# Redesigning a Minibinder, One Variant at a Time

The target is ketol-acid reductoisomerase from Paenibacillaceae.

Target sequence: MTGKQEQDVDLSYFKGKTVAILGYADHGKEHALKLRNNGINVVVALRHEVASTGWVEEGFRVVSVYEAVDEADVIQVW

Starting binder sequence: QSAFAIVFFEGNDLILLSEVDGKKYKYIYKVDEDKKTLKLIEEKELKNFEEEIKEARKYKFSPTETLKILNVLEENKKDFKYPIWIEVNKSYNQ

Every structure and every binding effect described here is computed; none has been measured in the lab.

## Glu74Ser

Where does the Glu74Ser variant land relative to the starting design?

About on par, by prediction, so the starting design stays the one to beat. Glu74 sits on the binder's second helix, where it packs against the target's Arg47 and forms a salt bridge with it. Ser74 is short and uncharged, and it makes only slight contact with the target's Leu22, Arg47 and Val77. Losing an opposite-charge pair might look costly, but here the prediction hardly moves. The likely inference is that this salt bridge adds little to the overall hold.

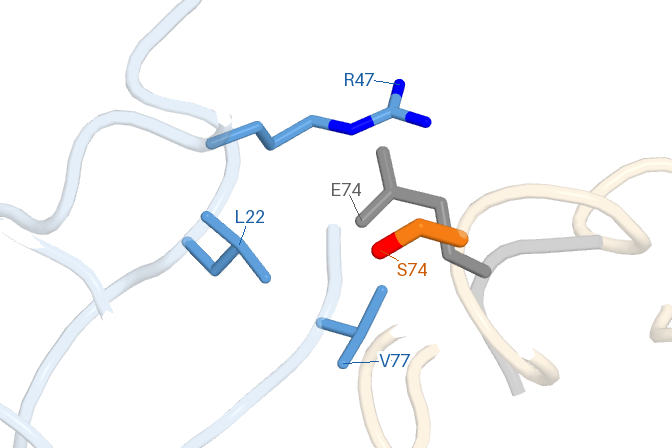
Close-up of Glu74Ser with the target's Leu22, Arg47 and Val77; the old side chain is gray, the new one orange and the target's residues blue. Dashes in these pictures mark polar contacts in a single prediction; some don't hold up in repeat predictions, and the text doesn't count them.

## Leu70Ala and Lys90Leu

Can the variant carrying both Leu70Ala and Lys90Leu out-bind the best design so far?

No, it is predicted to fall short, and neither mutation is kept. Leu70, on the second helix, packs on the target's Ile75. Lys90, in the loop near the binder's end, hydrogen-bonds through its side chain to the backbone of the target's Asp70, Glu71 and Ala72. The variant's modelled structure is too uncertain to show what replaces these contacts. Ala70 offers less greasy surface and Leu90 cannot hydrogen-bond through its side chain, so either change could plausibly hurt. Made together, they can't be told apart.

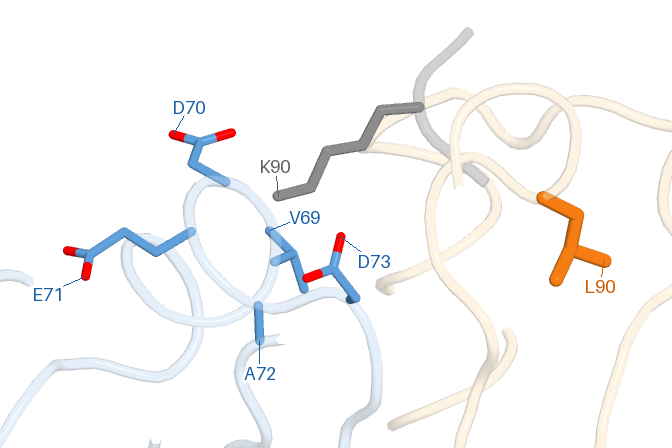
Close-up of Lys90Leu, with the variant laid onto the earlier design's pose, and the target's Val69, Asp70, Glu71, Ala72 and Asp73.

## Leu67Ala and Lys90Gln

Up, down, or flat: predicted binding after Leu67Ala and Lys90Gln together?

Down, and the best design so far is unchanged. Leu67 is one of the second helix's main greasy contacts, packing on the target's Val65, Tyr66 and Val69. Lys90 again starts with its hydrogen bonds to the target's backbone. Gln90 stays polar but gives up the positive charge, while Ala67 keeps only a stub of the leucine. A smaller nonpolar surface at 67 may be part of the loss, but the new contacts can't be read with confidence, and the pair leaves the blame shared.

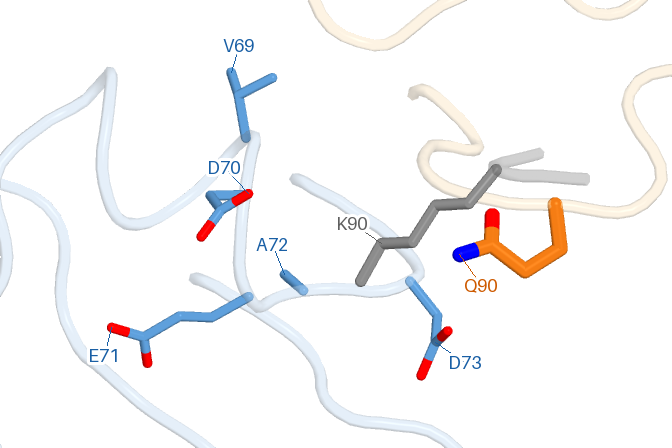
Close-up of Lys90Gln with the target's Val69, Asp70, Glu71, Ala72 and Asp73.

## Ile84Arg and Ile86Leu

Does combining Ile84Arg with Ile86Leu weaken the interaction between the binder and the target?

Yes, the modelled interaction weakens, and both mutations are dropped. Both residues lie on the binder's last strand. The backbone of Ile84 hydrogen-bonds to the backbone of the target's Val77, and that of Ile86 does the same with the target's Ile75. A mutation doesn't remove the backbone, but a new side chain can still disturb how a strand sits. Arg84 brings both bulk and charge to a place held by a nonpolar residue, which may be the harder change to absorb. The variant's own contacts are too uncertain to settle it.

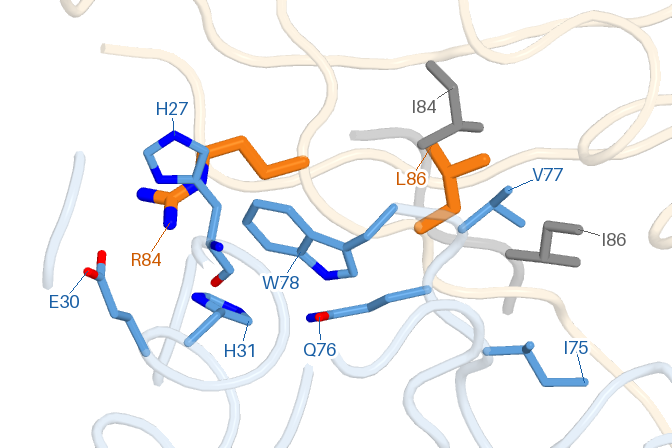
Close-up of Ile84Arg and Ile86Leu, with the variant laid onto the earlier design's pose, and the target's His27, Glu30, His31, Ile75, Gln76, Val77 and Trp78.

## Thr66Leu and Ile84Gln

Would you expect Thr66Leu and Ile84Gln, made together, to loosen this binder's hold on the target?

Yes, the prediction has it loosening by a large margin, so the starting design still leads. Thr66 is on the second helix and packs on the target's Val69. Ile84 is the strand residue whose backbone pairs with the target's Val77. Leu66 is bulkier and greasier than threonine, while Gln84 is polar where isoleucine was not. Perhaps the helix has little room for extra bulk at 66, but no reliable contacts emerge for the variant, and the two effects remain tangled.

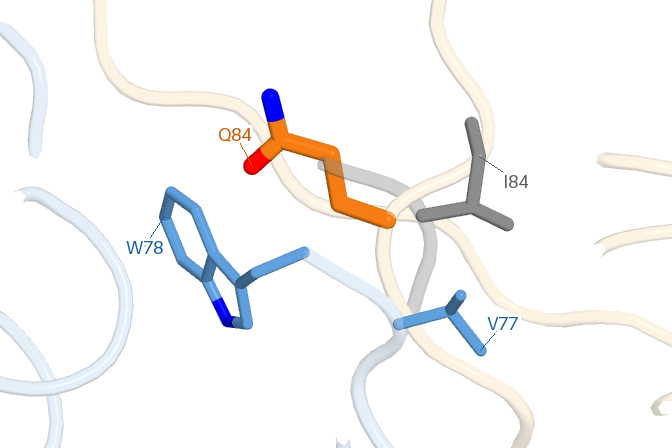
Close-up of Ile84Gln with the target's Val77 and Trp78.

## Val7Ala

Does the Val7Ala variant enhance binding of the binder to the target?

Yes, it is predicted to enhance binding by a large margin, and Ala7 is carried forward into everything that follows. Residue 7 lies on the binder's first strand and has no steady contact with the target, either as valine or as alanine. The one recorded gain is elsewhere: Trp85, on the last strand, now packs on the target's Tyr13. The smaller side chain may let the binder settle differently, but the contacts alone don't explain so large a gain.

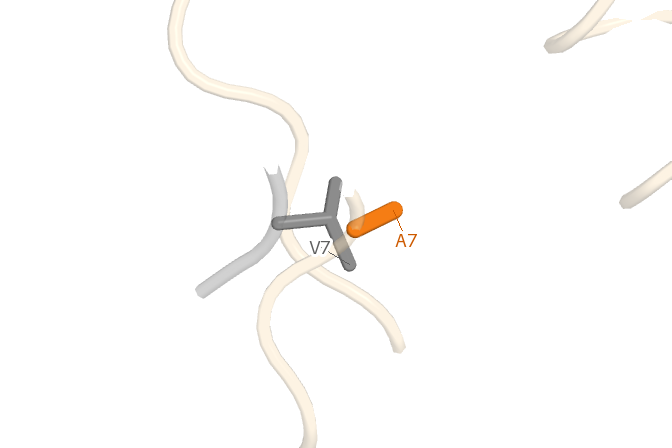
Close-up of Val7Ala, with no target residue close enough to be drawn.

## Thr66Met and Glu87Lys

Where does the variant with Thr66Met and Glu87Lys land relative to the best design so far, now the one with Ala7?

Far below it, by prediction, and neither mutation is kept. Thr66 packs on the target's Val69, as before. Glu87, on the last strand, packs on the target's Tyr13 and hydrogen-bonds to it. Lys87 reverses the charge, and Met66 puts a longer side chain on the helix. Swapping the negative charge for a positive one may undo the arrangement around Tyr13, but the variant's contacts can't be read with confidence and the shares of the two mutations stay unknown.

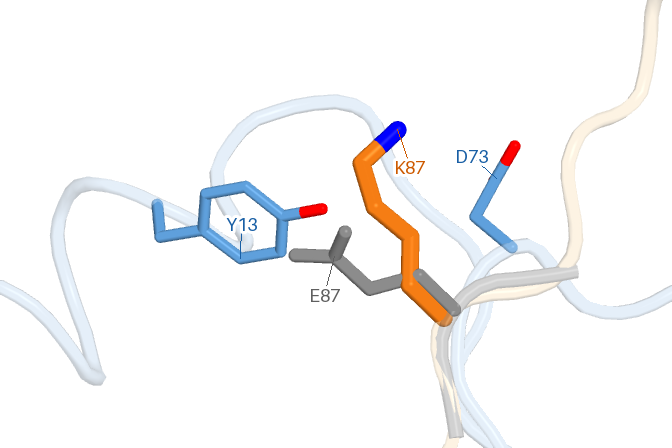
Close-up of Glu87Lys with the target's Tyr13 and Asp73.

## Arg57Met and Leu70Met

Can the variant with Arg57Met and Leu70Met out-bind the best design so far?

No, it is expected to fall far short, so both are left behind. Arg57, on the first helix, only grazes the target's Tyr13, and Met57 does the same. Met70 keeps leucine's packing on the target's Ile75 and adds Val65. Lys90 also changes partners: it gains a salt bridge with the target's Asp73 and packing on Glu71 and Ala72, but loses its hydrogen bonds to the backbone of Asp70 and Ala72. On paper that is a fair exchange, so the contacts don't explain the size of the drop.

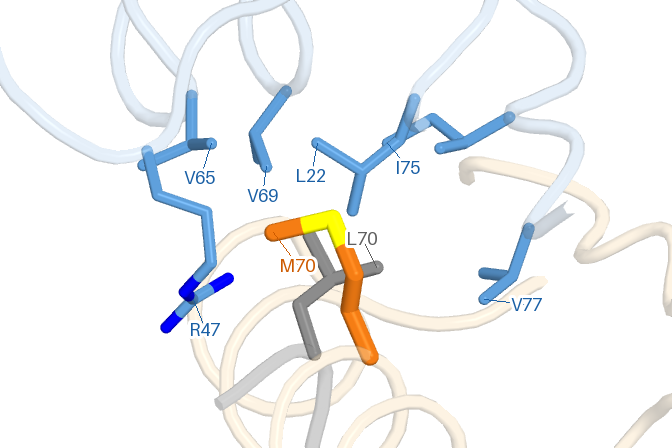
Close-up of Leu70Met with the target's Leu22, Arg47, Val65, Val69, Ile75 and Val77.

## Leu70Trp and Ile84Leu

Up, down, or flat: predicted binding after Leu70Trp and Ile84Leu?

Down, and by a lot; the Ala7 design remains the best so far. Trp70 touches far more of the target than leucine did, reaching Leu22, Ala45, Leu46, Arg47, Val65 and Val77, but it gives up Ile75. The whole binder shifts. Leu67 loses the target's Tyr66 and Val69, Trp85 trades the target's Tyr13 for Trp78, and residue 84 loses its backbone hydrogen bond to Val77. Tryptophan's size is a plausible cause of the shift, though Ile84Leu may share in it. More contact at one position doesn't make up for a displaced binder here.

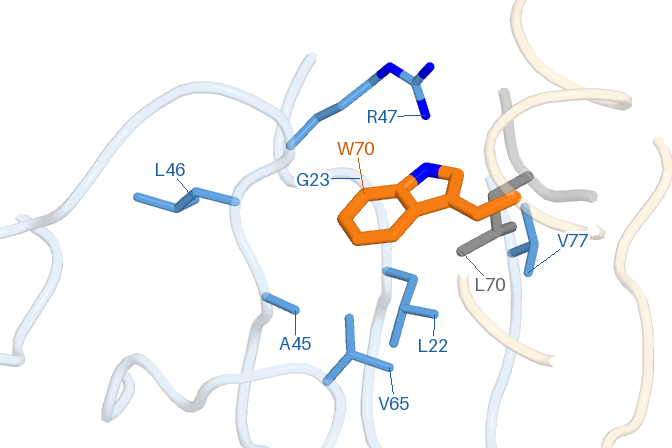
Close-up of Leu70Trp, with the old binder laid onto the new pose, and the target's Leu22, Gly23, Ala45, Leu46, Arg47, Val65 and Val77.

## Ile86Val

Does Ile86Val weaken the interaction between the binder and the target?

No, the predicted interaction is essentially unaffected, and the best design so far stays as it was. Val86 keeps the backbone hydrogen bond to the backbone of the target's Ile75, and Lys90 picks up some packing on the target's Ala72. Isoleucine and valine are close relatives, both nonpolar and differing by a single carbon, which fits so small an effect.

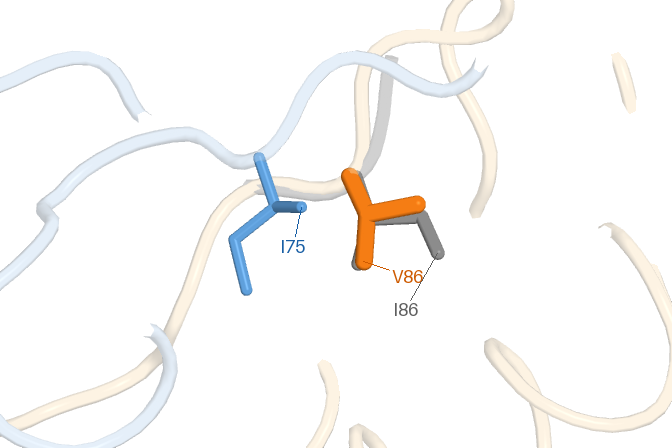
Close-up of Ile86Val with the target's Ile75.

## Leu73Met and Lys90Phe

Would you expect Leu73Met and Lys90Phe to loosen this binder's hold on the target?

Yes, it is predicted to loosen greatly, and both mutations are discarded. Leu73, on the second helix, packs on the target's Val77. Lys90 hydrogen-bonds to the backbone of the target's Asp70 and Ala72. Phe90 is aromatic and uncharged, so its side chain can't make those bonds, which probably matters beside acidic Asp70, Glu71 and Asp73. Leu73Met is the gentler swap, but the variant gives no dependable contacts, so its part can't be ruled out.

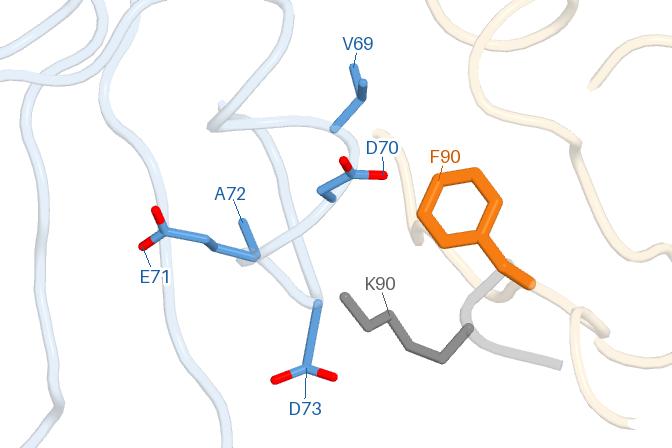
Close-up of Lys90Phe with the target's Val69, Asp70, Glu71, Ala72 and Asp73.

## Trp85Ile and Glu87Gly

Does the variant with Trp85Ile and Glu87Gly enhance binding of the binder to the target?

No, it is predicted to reduce binding, and neither mutation goes forward. Trp85 packs on the target's Tyr13, Phe14 and Gln76; Ile85 keeps only Phe14. Glu87 hydrogen-bonds to Tyr13 and packs on it, whereas Gly87, with no side chain, has only a faint contact with the target's Asp73. Lys90 also loses its hydrogen bond to the backbone of Asp70. Both mutations strip contact from Tyr13, which likely contributes to the loss, but how it divides between them is open.

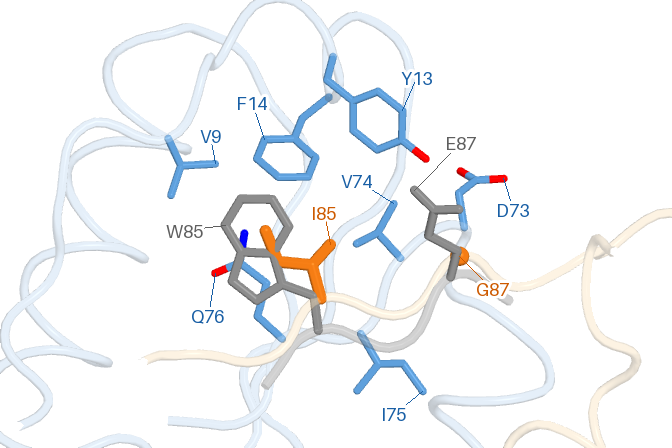
Close-up of Trp85Ile and Glu87Gly with the target's Val9, Tyr13, Phe14, Asp73, Val74, Ile75 and Gln76.

## Glu87Leu

Where does the Glu87Leu variant land relative to the best design so far?

Far below it, in the model's estimate, so Glu87 stays. This time the position is tested alone. Leu87 can't hydrogen-bond through its side chain, and its contact with the target shrinks to a light touch on Asp73 and Val74. The neighbors move too: Trp85 leaves the target's Tyr13 for His31, and Lys90 loses its hydrogen bond to the backbone of Ala72 while packing on Glu71. Replacing a polar, charged residue with a greasy one beside Tyr13's hydroxyl is a likely reason for the fall.

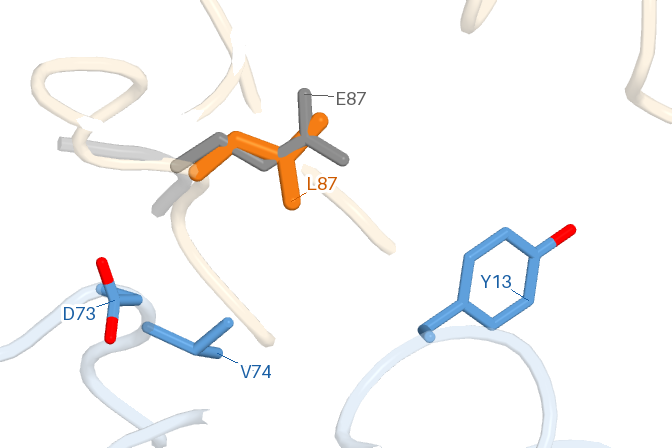
Close-up of Glu87Leu with the target's Tyr13, Asp73 and Val74.

## Ser2Asn

Can the Ser2Asn variant out-bind the best design so far?

No, it roughly ties in the predictions, and Ser2 is retained. Residue 2 is in the loop at the binder's start. Ser2 packs on the target's Gln7, while Asn2 has no steady contact at all. Since losing that contact costs almost nothing, it probably contributes little to the hold.

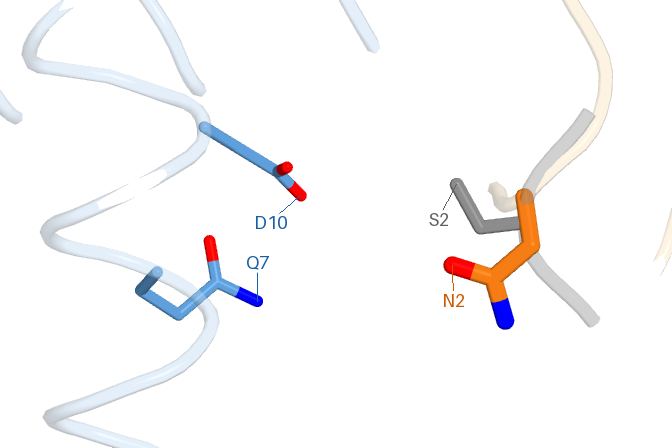
Close-up of Ser2Asn with the target's Gln7 and Asp10.

## Arg57Val

Up, down, or flat: predicted binding after Arg57Val?

Down, by a wide margin, and Arg57 stays. That is surprising from the direct contacts: the arginine only grazes the target's Tyr13, and Val57 touches nothing steadily. Elsewhere, the binder's Lys77 comes close to the target's Arg47, which has the same charge, and Lys90 swaps its hydrogen bond to the backbone of Asp70 for packing on Glu71. These changes are modest, and they don't fully explain so steep a fall.

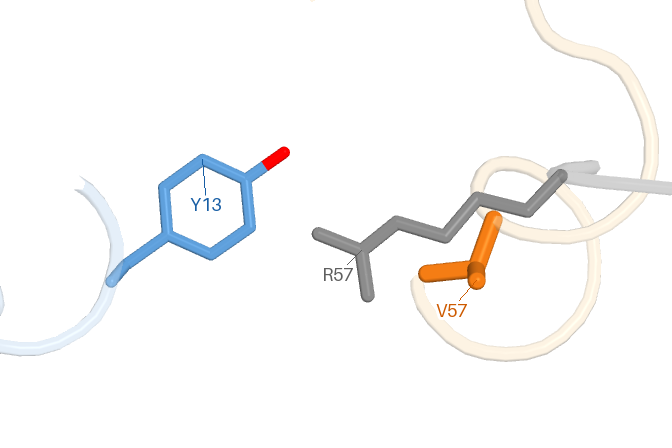
Close-up of Arg57Val with the target's Tyr13.

## Pro63Lys and Ile86Val

Does combining Pro63Lys with Ile86Val weaken the interaction between the binder and the target?

No, the interaction is predicted to tighten, and both mutations are carried forward. Pro63, on the second helix, only brushes the target's Val69. Lys63 packs on Val69 and forms a salt bridge with the target's Asp70. Val86 keeps its backbone hydrogen bond to Ile75. Nearby, Val88 now packs on Val69, and Lys90 packs on Ala72 and Asp73 while losing its hydrogen bonds to the backbone of Asp70 and Ala72. Since Ile86Val alone changes little in the same background, the gain points to Pro63Lys, probably through its new opposite-charge pairing.

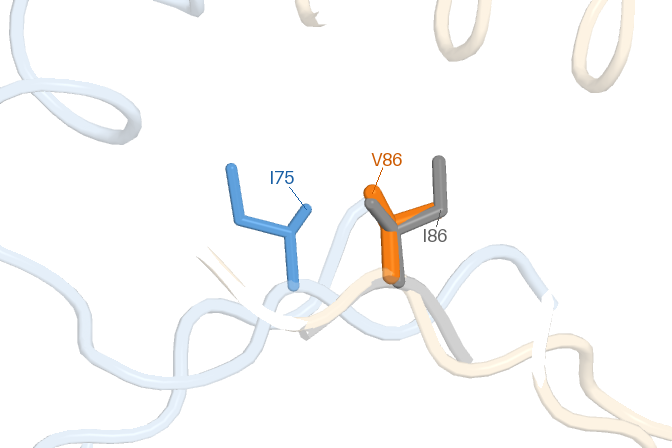
Close-up of Ile86Val with the target's Ile75.

## The final design

This last variant is the best overall. It carries Val7Ala, Pro63Lys and Ile86Val, and is predicted to bind far better than the starting design.

Final binder sequence: QSAFAIAFFEGNDLILLSEVDGKKYKYIYKVDEDKKTLKLIEEKELKNFEEEIKEARKYKFSKTETLKILNVLEENKKDFKYPIWVEVNKSYNQ

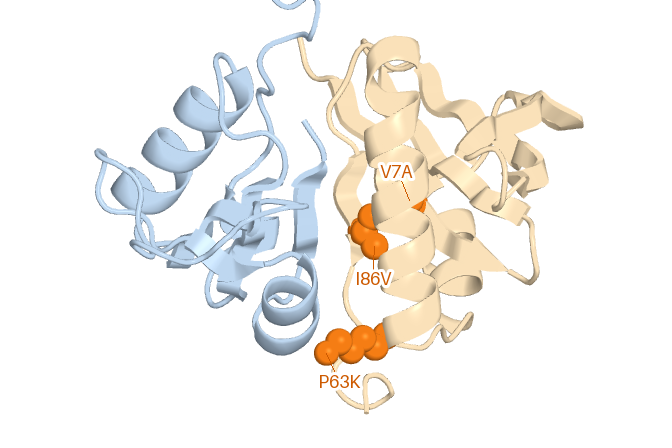
The whole final complex, with the target pale blue, the binder pale orange, and the side chains that differ from the start shown as orange spheres.

## What this target wants from a binder

The predictions favor a second helix with a greasy face. Leu67, Leu70 and Leu73 pack on the target's Val65, Tyr66, Val69, Ile75 and Val77. Every replacement tried at these positions comes out worse, whether smaller or larger, though always alongside a second mutation. Thr66 fits the same pattern: leucine and methionine both appear in much weaker variants, again never alone.

At the edge of that helix, a positive side chain at 63 looks helpful, since it can reach the target's Asp70. Lys90 faces the same acidic stretch, and leucine, glutamine and phenylalanine there all accompany losses. The predictions therefore favor keeping the lysine, with the caution that it was never tested by itself.

On the last strand, the backbone pairing with the target's Val77 and Ile75 is worth preserving. Valine serves as well as isoleucine at 86, while arginine, glutamine and leucine at 84 all turn up in weaker variants. The clearest single lesson there is Glu87, which meets the target's Tyr13: leucine alone costs a great deal, and lysine and glycine also appear in losing combinations. An aromatic residue at 85, near Tyr13 and Phe14, is favored more tentatively.

Two cautions remain. Contacts aren't a score: Ser2 and Glu74 can lose theirs at little predicted cost, and Trp70 gains many in a much weaker variant. And residues that barely meet the target can still matter, as Val7Ala and Arg57Val show, so it pays to test them one at a time.